Notebook: minibinder variants against a DUF2807 domain-containing protein

Target: DUF2807 domain-containing protein, from Capnocytophaga sp. oral taxon 878.

Target sequence: MTMKKLITFLFGILVSVTACSQEKNMVTENRNVGAYTQIEVSGAYVIVLTEGTIGELTVKAPEKSLPYLITKVENNTLKISMDNSFNFRRGNFTIYVPVNNQLKGVVVKGTVSIRAEKELEAETLEMKINGTANVNAALKTGALNLRIAGAGSAILSGSTQELAVEINGTGSVNGNNLKAMNATLDIAGAGSINAYVSGELDAIVRGVGSIKVNGNPKVRSQVIKGLGSIKIN

Starting binder sequence: DKKFSKDEKEYLKRIVKKEIRKTVKRIQELNKEERQYFKQNEDPNYEIMISFERALKALRKILKKLKKLLKKLEKQ

This is the structural model for those sequences.
């Protein structure tokens, strides 16, 4: 039996039993953590970026697991992690994190699903994926900087004046519906970037990958140092 | 089809081999994280389970493509 077949089998069985158990044991807890402009997430969570009162988090999780979730603001940074002394089985965490146009950054360590309930407005937003993340968000930003050092998938929509995407790890960035004025797209690792750019474009493939850009941009630079393609329409 | 010089082929082989190693290491690390997640969580989050599955599928697809590219470079 291959590792893939074993994992798939355990996943199927666990999901069936877990679905029944989850509905009985899930509770909602509100937490007041204070103001933040940065979010750092370490562990395995679903993060929902919401409108709401900054610092008033909503946590949906099994009741027994709640005391082990750490939600703390230090130096304008909301830090979400698990207590290291925990030998208890951890549960299903969904954390609703209010944000506004003062949000400046999100850093992911671990395996995280991030989605935004409404279009995120920010002057400058940095997203760093050092673990594994699945990001789905609509944005209206002055600048968006996305760096993938681990494994990441992002589906982005809306608009930004300046877009920077750097894949040092392995990743897929689908920005076909994110209208960018100017963009810098860089694949140093492995993966793909799809973008819509109407102004100036810098694109480089250093590792192995593909960059596809629509929007008839003015190409400032287009360089393939590794193996792959850059297609600009 | 583009023809690469001998020196260009050796350079590209090194890049592809490096990305293969990195991708294999990422798959191994993610498999370990997934096993730990299930061991530590009797009631795991479905979205997180899908995130592991989706990431592993994507990494394995890229690994297969990288190995295919390497074989093509070695044939020339």
């Amino acid at each position: 039996m291959t590792m893939k077949k074993l994992i798939t089998f355990l996943f199927g069985i666990l999901v069936s039993v877990t679905a029944c158990s989850q509905e009985k044991n899930m509770v909602t807890e509100n937490r007041n953590v204070g103001a933040y402009t940065q979010i750092e997430v370490s562990g395995a969570y679903v993060i929902v970026l919401t409108e709401g009162t900054i610092g008033e988090l909503t946590v949906k999780a099994p009741e027994k697991s709640l005391p082990y979730l750490i939600t703390k603001v230090e130096n304008n940074t909301l830090k979400i992690s698990m207590d290291n002394s925990f030998n208890f089985r951890r549960g299903n965490f969904t954390i609703y994190v209010p944000v506004n146009n003062q949000l400046k950054g999100v850093v992911v360590k671990g395996t995280v699903s991030i989605r935004a309930e409404k279009e995120l407005e920010a002057e400058t937003l940095e997203m760093k994926i050092n673990g594994t993340a699945n990001v789905n968000a609509a944005l209206k930003t002055g600048a968006l900087n996305l760096r993938i050092a681990g494994a990441g998938s992002a589906i982005l929509s809306g608009s930004t004046q300046e877009l920077a995407v750097e894949i040092n790890g392995t990743g897929s960035v689908n920005g076909n519906n994110l209208k960018a004025m100017n963009a810098t797209l860089d694949i140093a690792g492995a993966g793909s970037i799809n973008a819509y750019v109407s102004g100036e474009l810098d694109a480089i493939v250093r590792g192995v990958g593909s960059i596809k850009v629509n929007g008839n941009p003015k190409v400032r630079s287009q360089v393939i140092k590794g193996l792959g393609s850059i297609k600009i329409n | 089809d583009k023809k690469f010089s001998k020196d260009e082929k050796e350079y590209l082989k090194r890049i592809v081999k490096k990305e293969i190693r990195k991708t294999v290491k990422r798959i191994q690390e993610l498999n370990k994280e997934e096993r730990q997640y299930f061991k530590q969580n009797e009631d795991p989050n479905y979205e997180i389970m899908i995130s592991f599955e989706r990431a592993l599928k994507a990494l394995r697809k890229i690994l297969k493509k990288l190995k295919k590219l390497l074989k093509k470079l070695e044939k020339q």

All structures and all changes in binding below come from a computational model judging predicted interfaces; nothing here is measured, and whether any design really binds is unknown.

1. Variant I15N + I48Q changes one residue in helix 1 and one in helix 2. It brings a large predicted loss of affinity, and the starting design remains the current lead. In the lead, I15 sits against the target's G207, while I48 covers the target's A44, Y45, V46, T111 and V112. With both mutations the model can no longer place the binder with confidence, so no new contacts can be read. Turning two hydrophobic side chains polar at once probably costs too much nonpolar contact.

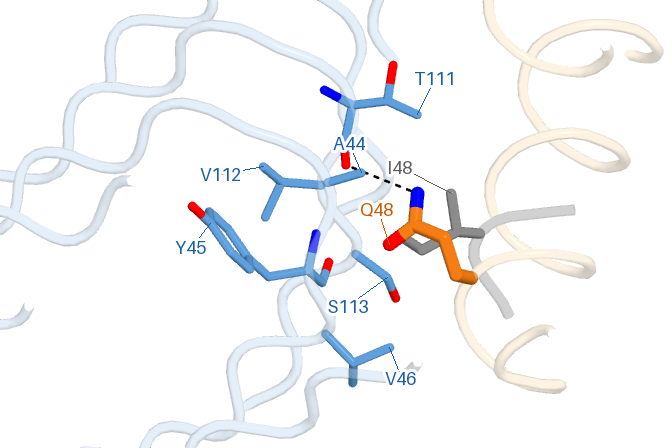
Close-up of I48Q, with the old side chain in gray, the new one in orange and target residues A44, Y45, V46, T111, V112 and S113 in blue. These views use one predicted model apiece and draw its polar contacts as dashes; a bond that most other predictions lack is treated as absent in the text.

2. Variant L12A + E42N pairs a helix 1 mutation with one in the loop between the helices. Predicted affinity falls, and the lead stays as it was. L12 rests on the target's G226; A12 touches the neighboring L227 instead. E42 has only a faint contact with the target's R90, and N42 has no lasting one. Alanine's smaller side chain likely buries less nonpolar surface, though the two mutations are not separated.

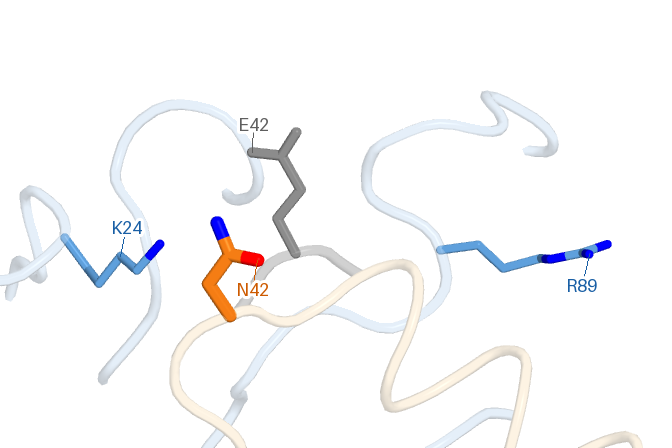
Close-up of E42N, with target residues K24 and R89.

3. Variant R54K + A58M alters two helix 2 positions. It is expected to enhance affinity and becomes the current lead. K54 keeps the positive charge and settles against the target's N134, which R54 only grazed. A58 made no steady contact, whereas M58 covers the target's A151, G152, T170, G171 and S172. The unchanged S51 also gains an H-bond to N134. A longer hydrophobic side chain at 58 is a plausible source of the gain, but the share of each mutation is unknown.

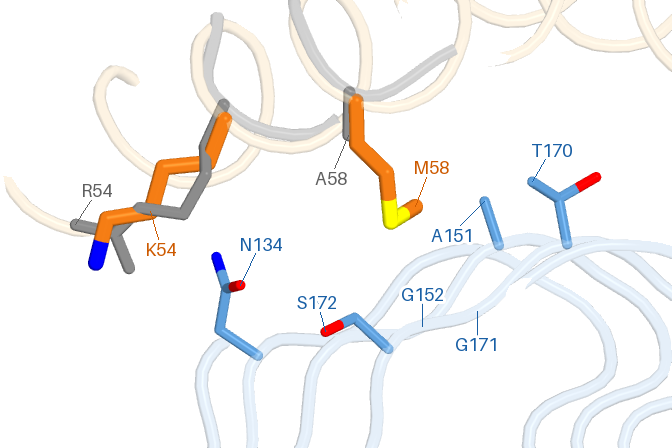
Close-up of A58M and R54K, with target residues N134, A151, G152, T170, G171 and S172.

4. Variant E47Y + I48L changes neighbors at the start of helix 2. The calculation sees essentially no change, so neither mutation is carried forward. E47 contacts the target's V46 and forms a salt bridge with its R115; Y47 loses that bridge and only brushes V46 and S113. L48 keeps A44, gives up Y45 and V46, and reaches T111 and V112. Binder D43 also gains contact with the target's K24. The new contacts may offset the lost charge pairing.

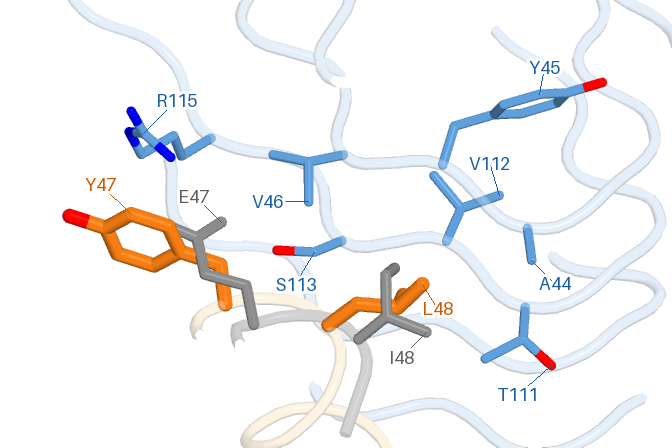
Close-up of I48L and E47Y, with target residues A44, Y45, V46, T111, V112, S113 and R115.

5. Variant R26N + I48V shortens a helix 1 side chain and trims one in helix 2. It is predicted to be tolerated, with affinity about level, and the lead is kept. R26 lies against the target's G150 and G169 and H-bonds to T170; N26 merely grazes T170. V48 retains A44 and Y45 but loses V46. It remains hydrophobic, which may help, yet the contacts do not explain why losing so much around R26 costs nothing visible.

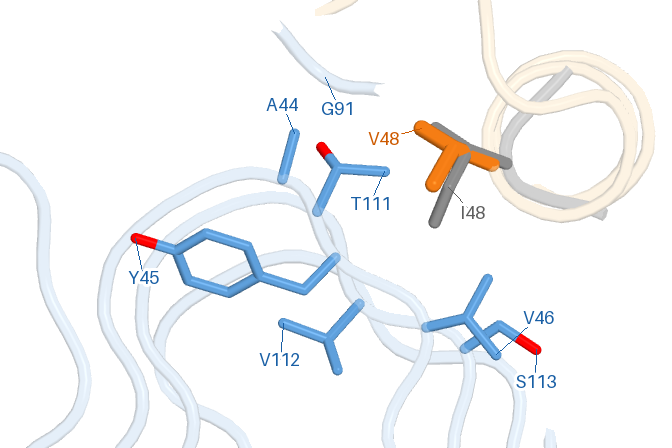
Close-up of I48V, with target residues A44, Y45, V46, G91, T111, V112 and S113.

6. Variant Q40G + E42Y places both mutations in the loop. There is a predicted gain, and this variant becomes the current lead. Q40 H-bonds to the backbone of the target's N87 and rests on F88; G40 reaches nothing steadily. E42 has no steady partner, while Y42 lies against the target's A19. Binder Y37, unchanged, picks up the target's R90. The large aromatic ring at 42 may outweigh what is lost at 40, but the pair cannot be untangled.

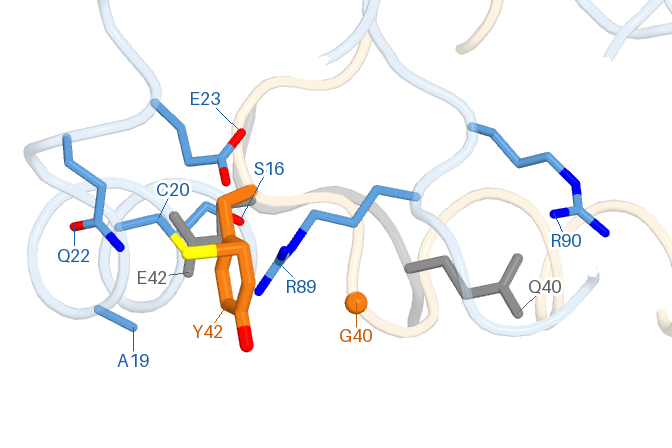
Close-up of E42Y and Q40G, with target residues S16, A19, C20, Q22, E23, R89 and R90.

7. Variant G40E + D43E puts a glutamate at two loop positions. It is expected to reduce affinity, and the lead stands. G40 has no steady contact, whereas the backbone of E40 H-bonds to the target's R90, and binder N41 also comes to rest on R90. D43 lightly touches the target's E23, M26, P62 and N92; E43, with the same charge on a longer side chain, lightly touches Q22 and N92. These contacts do not account for the loss.

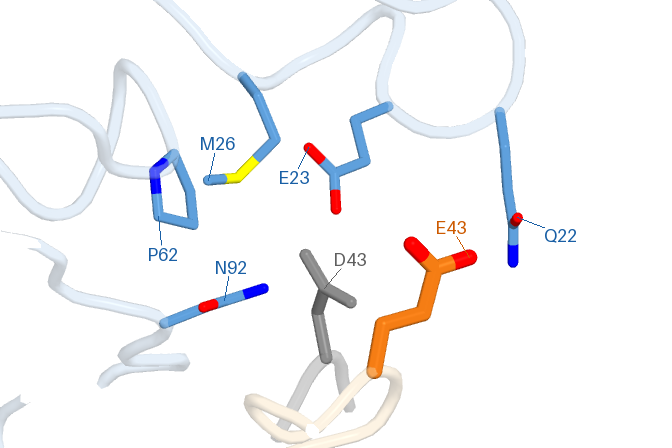
Close-up of D43E, with target residues Q22, E23, M26, P62 and N92.

8. Variant G40A + S51M joins a loop mutation to one in helix 2. Predicted affinity holds steady, and the lead is unchanged. A40 just reaches the target's R90, where G40 reached nothing. S51 skims the target's T111, S113 and N134; M51 sits firmly on all three, and its backbone H-bonds to N134. Methionine offers more hydrophobic surface than serine, but here the added contact brings no visible benefit, and the contacts do not say why.

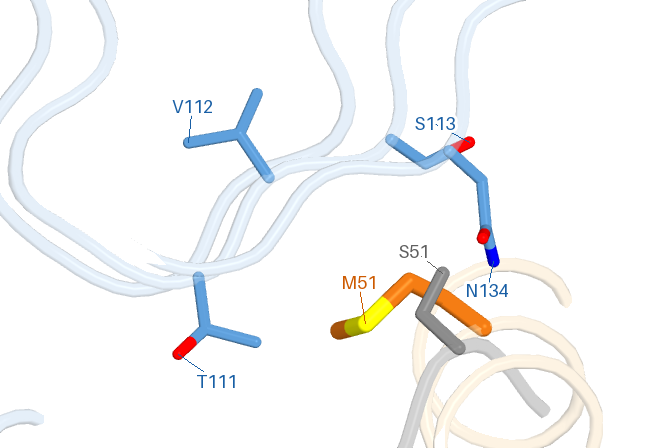
Close-up of S51M, with target residues T111, V112, S113 and N134.

9. Variant I15Y + F52E changes one residue in each helix. The calculation strongly disfavors it, with a large predicted loss, so the lead remains. I15 sits against the target's G207, and F52 against its T111. After the change the binder has no reliable placement, so the new side chains cannot be assigned contacts. Replacing an aromatic residue with a charged one at 52 is a likely contributor, but the larger, hydroxyl-bearing Y15 may be just as much to blame.

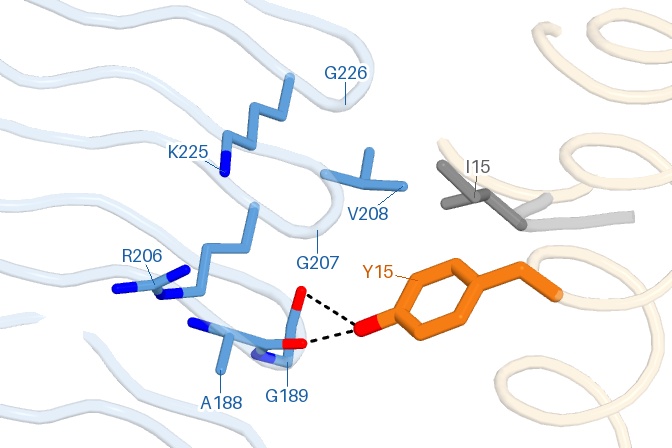
Close-up of I15Y, with target residues A188, G189, R206, G207, V208, K225 and G226.

10. Variant E33P + M49Y places a proline in helix 1 and a tyrosine in helix 2. It is predicted to be very damaging, and the lead is retained. E33 H-bonds to the target's T111, and M49 touches its F9; P33 and Y49 have no steady contact. The binder also shifts on the target: R26 loses A151 and Y37 loses A44 and R90, while E19 gains A190 and Y46 gains N92. Proline fits poorly inside a helix, which may contribute to the disruption.

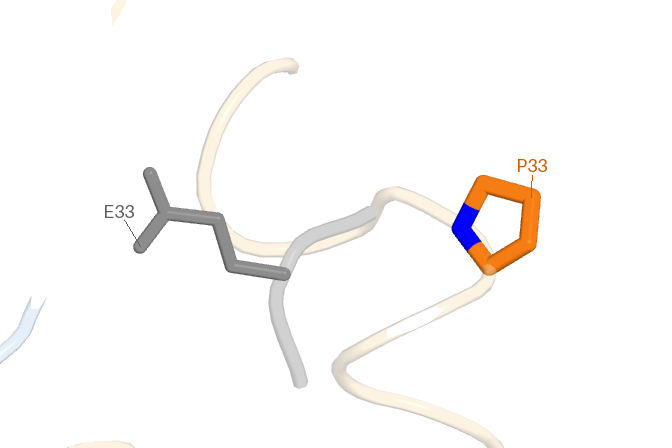
Close-up of E33P, with the old binder laid onto the new pose and no target residue close enough to be drawn.

11. Variant G40K + P44T makes two loop mutations. Predicted affinity falls, and the lead is kept. K40 only skims the target's F88, where G40 had no steady contact. P44 lightly meets the target's S16 and N92; T44 retains just the light touch on N92. Such small differences are too thin to explain the loss.

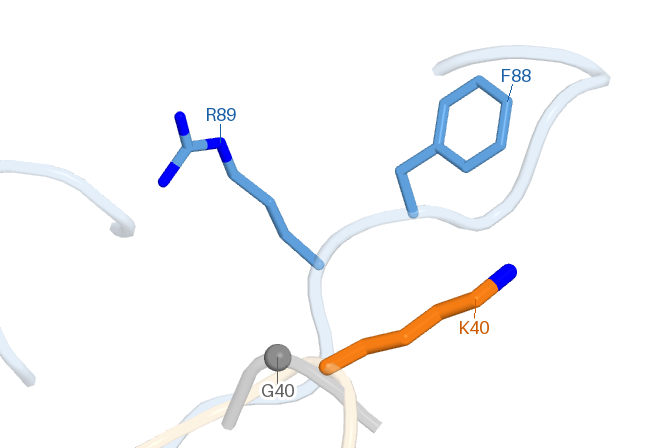
Close-up of G40K, with target residues F88 and R89.

12. Variant K54Y + L69I alters the middle and the far end of helix 2. A predicted loss follows, and the lead stays. K54 lightly touches the target's N134; Y54 has no steady contact. L69 rests on the target's L227, while I69, though equally hydrophobic, only brushes V208 and L227. Binder E47 gains an H-bond to S113, but R26 loses its contacts with A149, G150 and A151. Weaker hydrophobic contact at 69 may contribute, alongside the other changes.

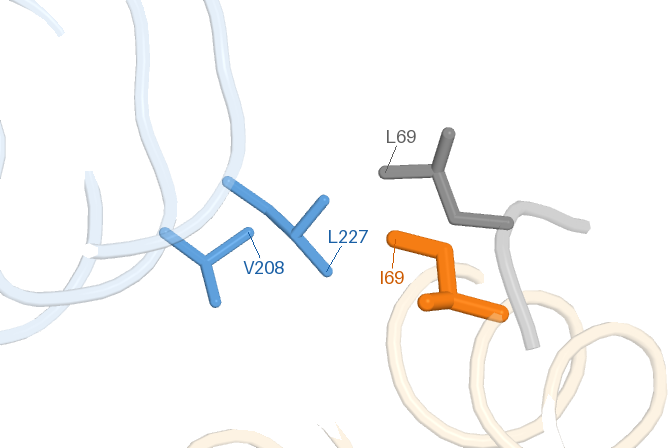
Close-up of L69I, with target residues V208 and L227.

13. Variant S51M + A55I enlarges two side chains in helix 2. It is predicted to be advantageous and becomes the current lead. M51 turns S51's glancing contact with the target's T111, S113 and N134 into a firm one. A55 only grazes T132, while I55 covers T132, G152 and S153. Elsewhere E19 gains A190, the backbone of Q36 H-bonds to R90, and N45 H-bonds to the backbone of F93; R26 loses A151, I48 loses A44 and M58 loses T170. Added hydrophobic surface probably helps. S51M brought no gain beside G40A, which hints at A55I without isolating it.

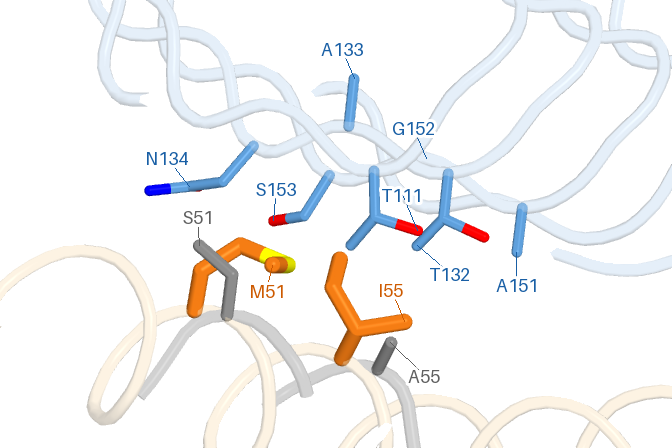
Close-up of S51M and A55I, with target residues T111, T132, A133, N134, A151, G152 and S153.

14. Variant D43A + I48K removes a charge from the loop and adds one in helix 2. Affinity is predicted to stay about the same, and the lead is not replaced. D43 H-bonds to the target's N92 through both backbone and side chain; A43 keeps the backbone bond and rests on E23. I48 touches Y45 and V46, and K48 keeps only V46. E47, M51 and I55 gain contacts with R115, V112 and N134, while Q36, Y37 and N45 lose theirs with R90, A44 and the F93 backbone. Gains and losses may roughly cancel.

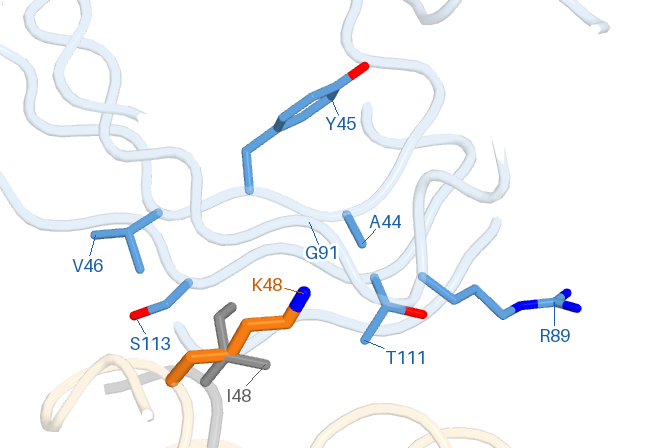
Close-up of I48K, with target residues A44, Y45, V46, R89, G91, T111 and S113.

15. Variant D43Y + N45V changes two loop residues. It is disfavored by the calculation, and the lead holds. Y43 trades D43's bonds to the target's N92 for contact with E23, including an H-bond to its backbone. N45 H-bonds to N92, T94 and the backbone of F93; V45 keeps only nonpolar contact with N92. M51 gains V112. Valine's side chain cannot H-bond, which may explain part of the loss.

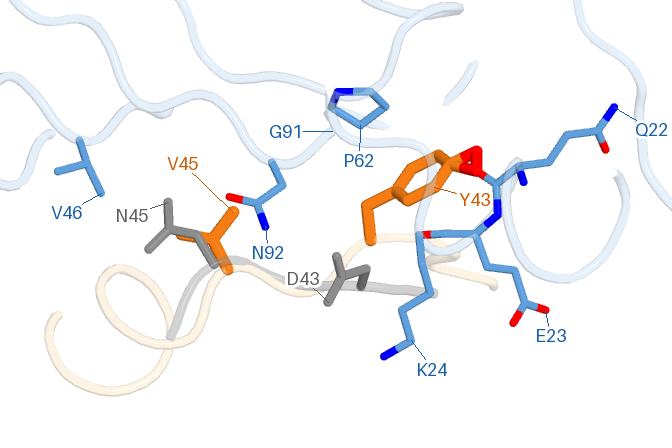
Close-up of N45V and D43Y, with target residues Q22, E23, K24, V46, P62, G91 and N92.

16. Variant F4Q + Y37R changes the loop before helix 1 and a residue near that helix's end. It is expected to reduce affinity, and the lead is unchanged. F4 grazes the target's L227; Q4 does not. Y37 rests on A44 and R90, while R37 keeps A44, loses R90 and H-bonds to the backbone of G91. R26 and Q36 also lose H-bonds, to the G150 backbone and to R90. Bringing another positive charge near R90 may be unfavorable.

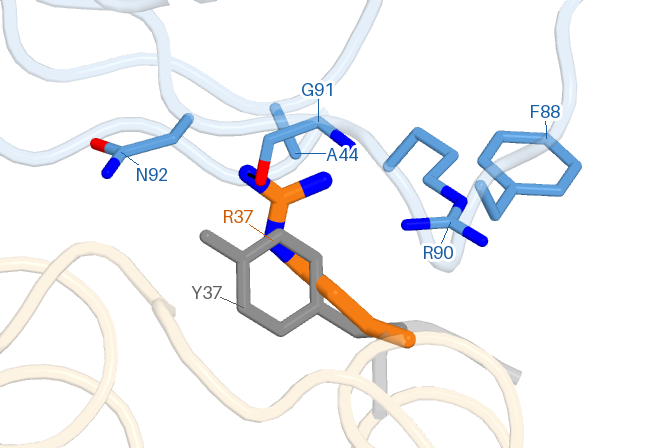
Close-up of Y37R, with target residues A44, F88, R90, G91 and N92.

The overall best design is the variant from trial 13, which carries Q40G, E42Y, S51M, R54K, A55I and A58M. Its predicted affinity is far higher than that of the starting design.

Final binder sequence: DKKFSKDEKEYLKRIVKKEIRKTVKRIQELNKEERQYFKGNYDPNYEIMIMFEKILKMLRKILKKLKKLLKKLEKQ

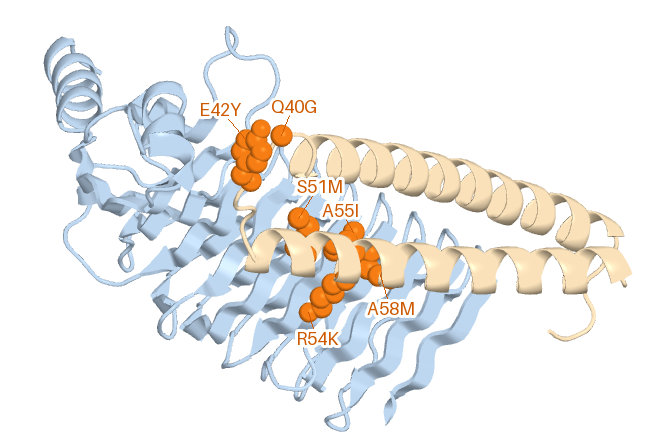
The whole final complex, with the target in pale blue, the binder in pale orange and the side chains that differ from the start as orange spheres.

What this target wants from a binder, as far as the predictions go, is a hydrophobic face on helix 2 framed by polar contacts. M51, I55 and M58 cover the target's strands from T111 to S172, and L59, I62, L66 and L69 continue toward L227. The predictions favor long or branched hydrophobic side chains at 55 and 58, although both arrived with partners. In helix 1, L12 and I15 look worth keeping: L12A accompanies a loss, and both replacements of I15 accompany large ones.

Position 48 is more forgiving, since leucine, valine and lysine all appear in tolerated pairs; glutamine appears only beside I15N. In the loop, Y42 is favored alongside G40, and N45 seems valuable for its H-bonds to N92, T94 and the F93 backbone. D43 can become alanine, at least beside I48K, but its glutamate and tyrosine variants fall in losing pairs. Y37 looks better than arginine next to R90.

The predictions advise against proline within helix 1, a charge in place of F52, and trading N45's polar side chain for a nonpolar one. Because every variant carries two mutations, these remain leanings about single positions, not proofs.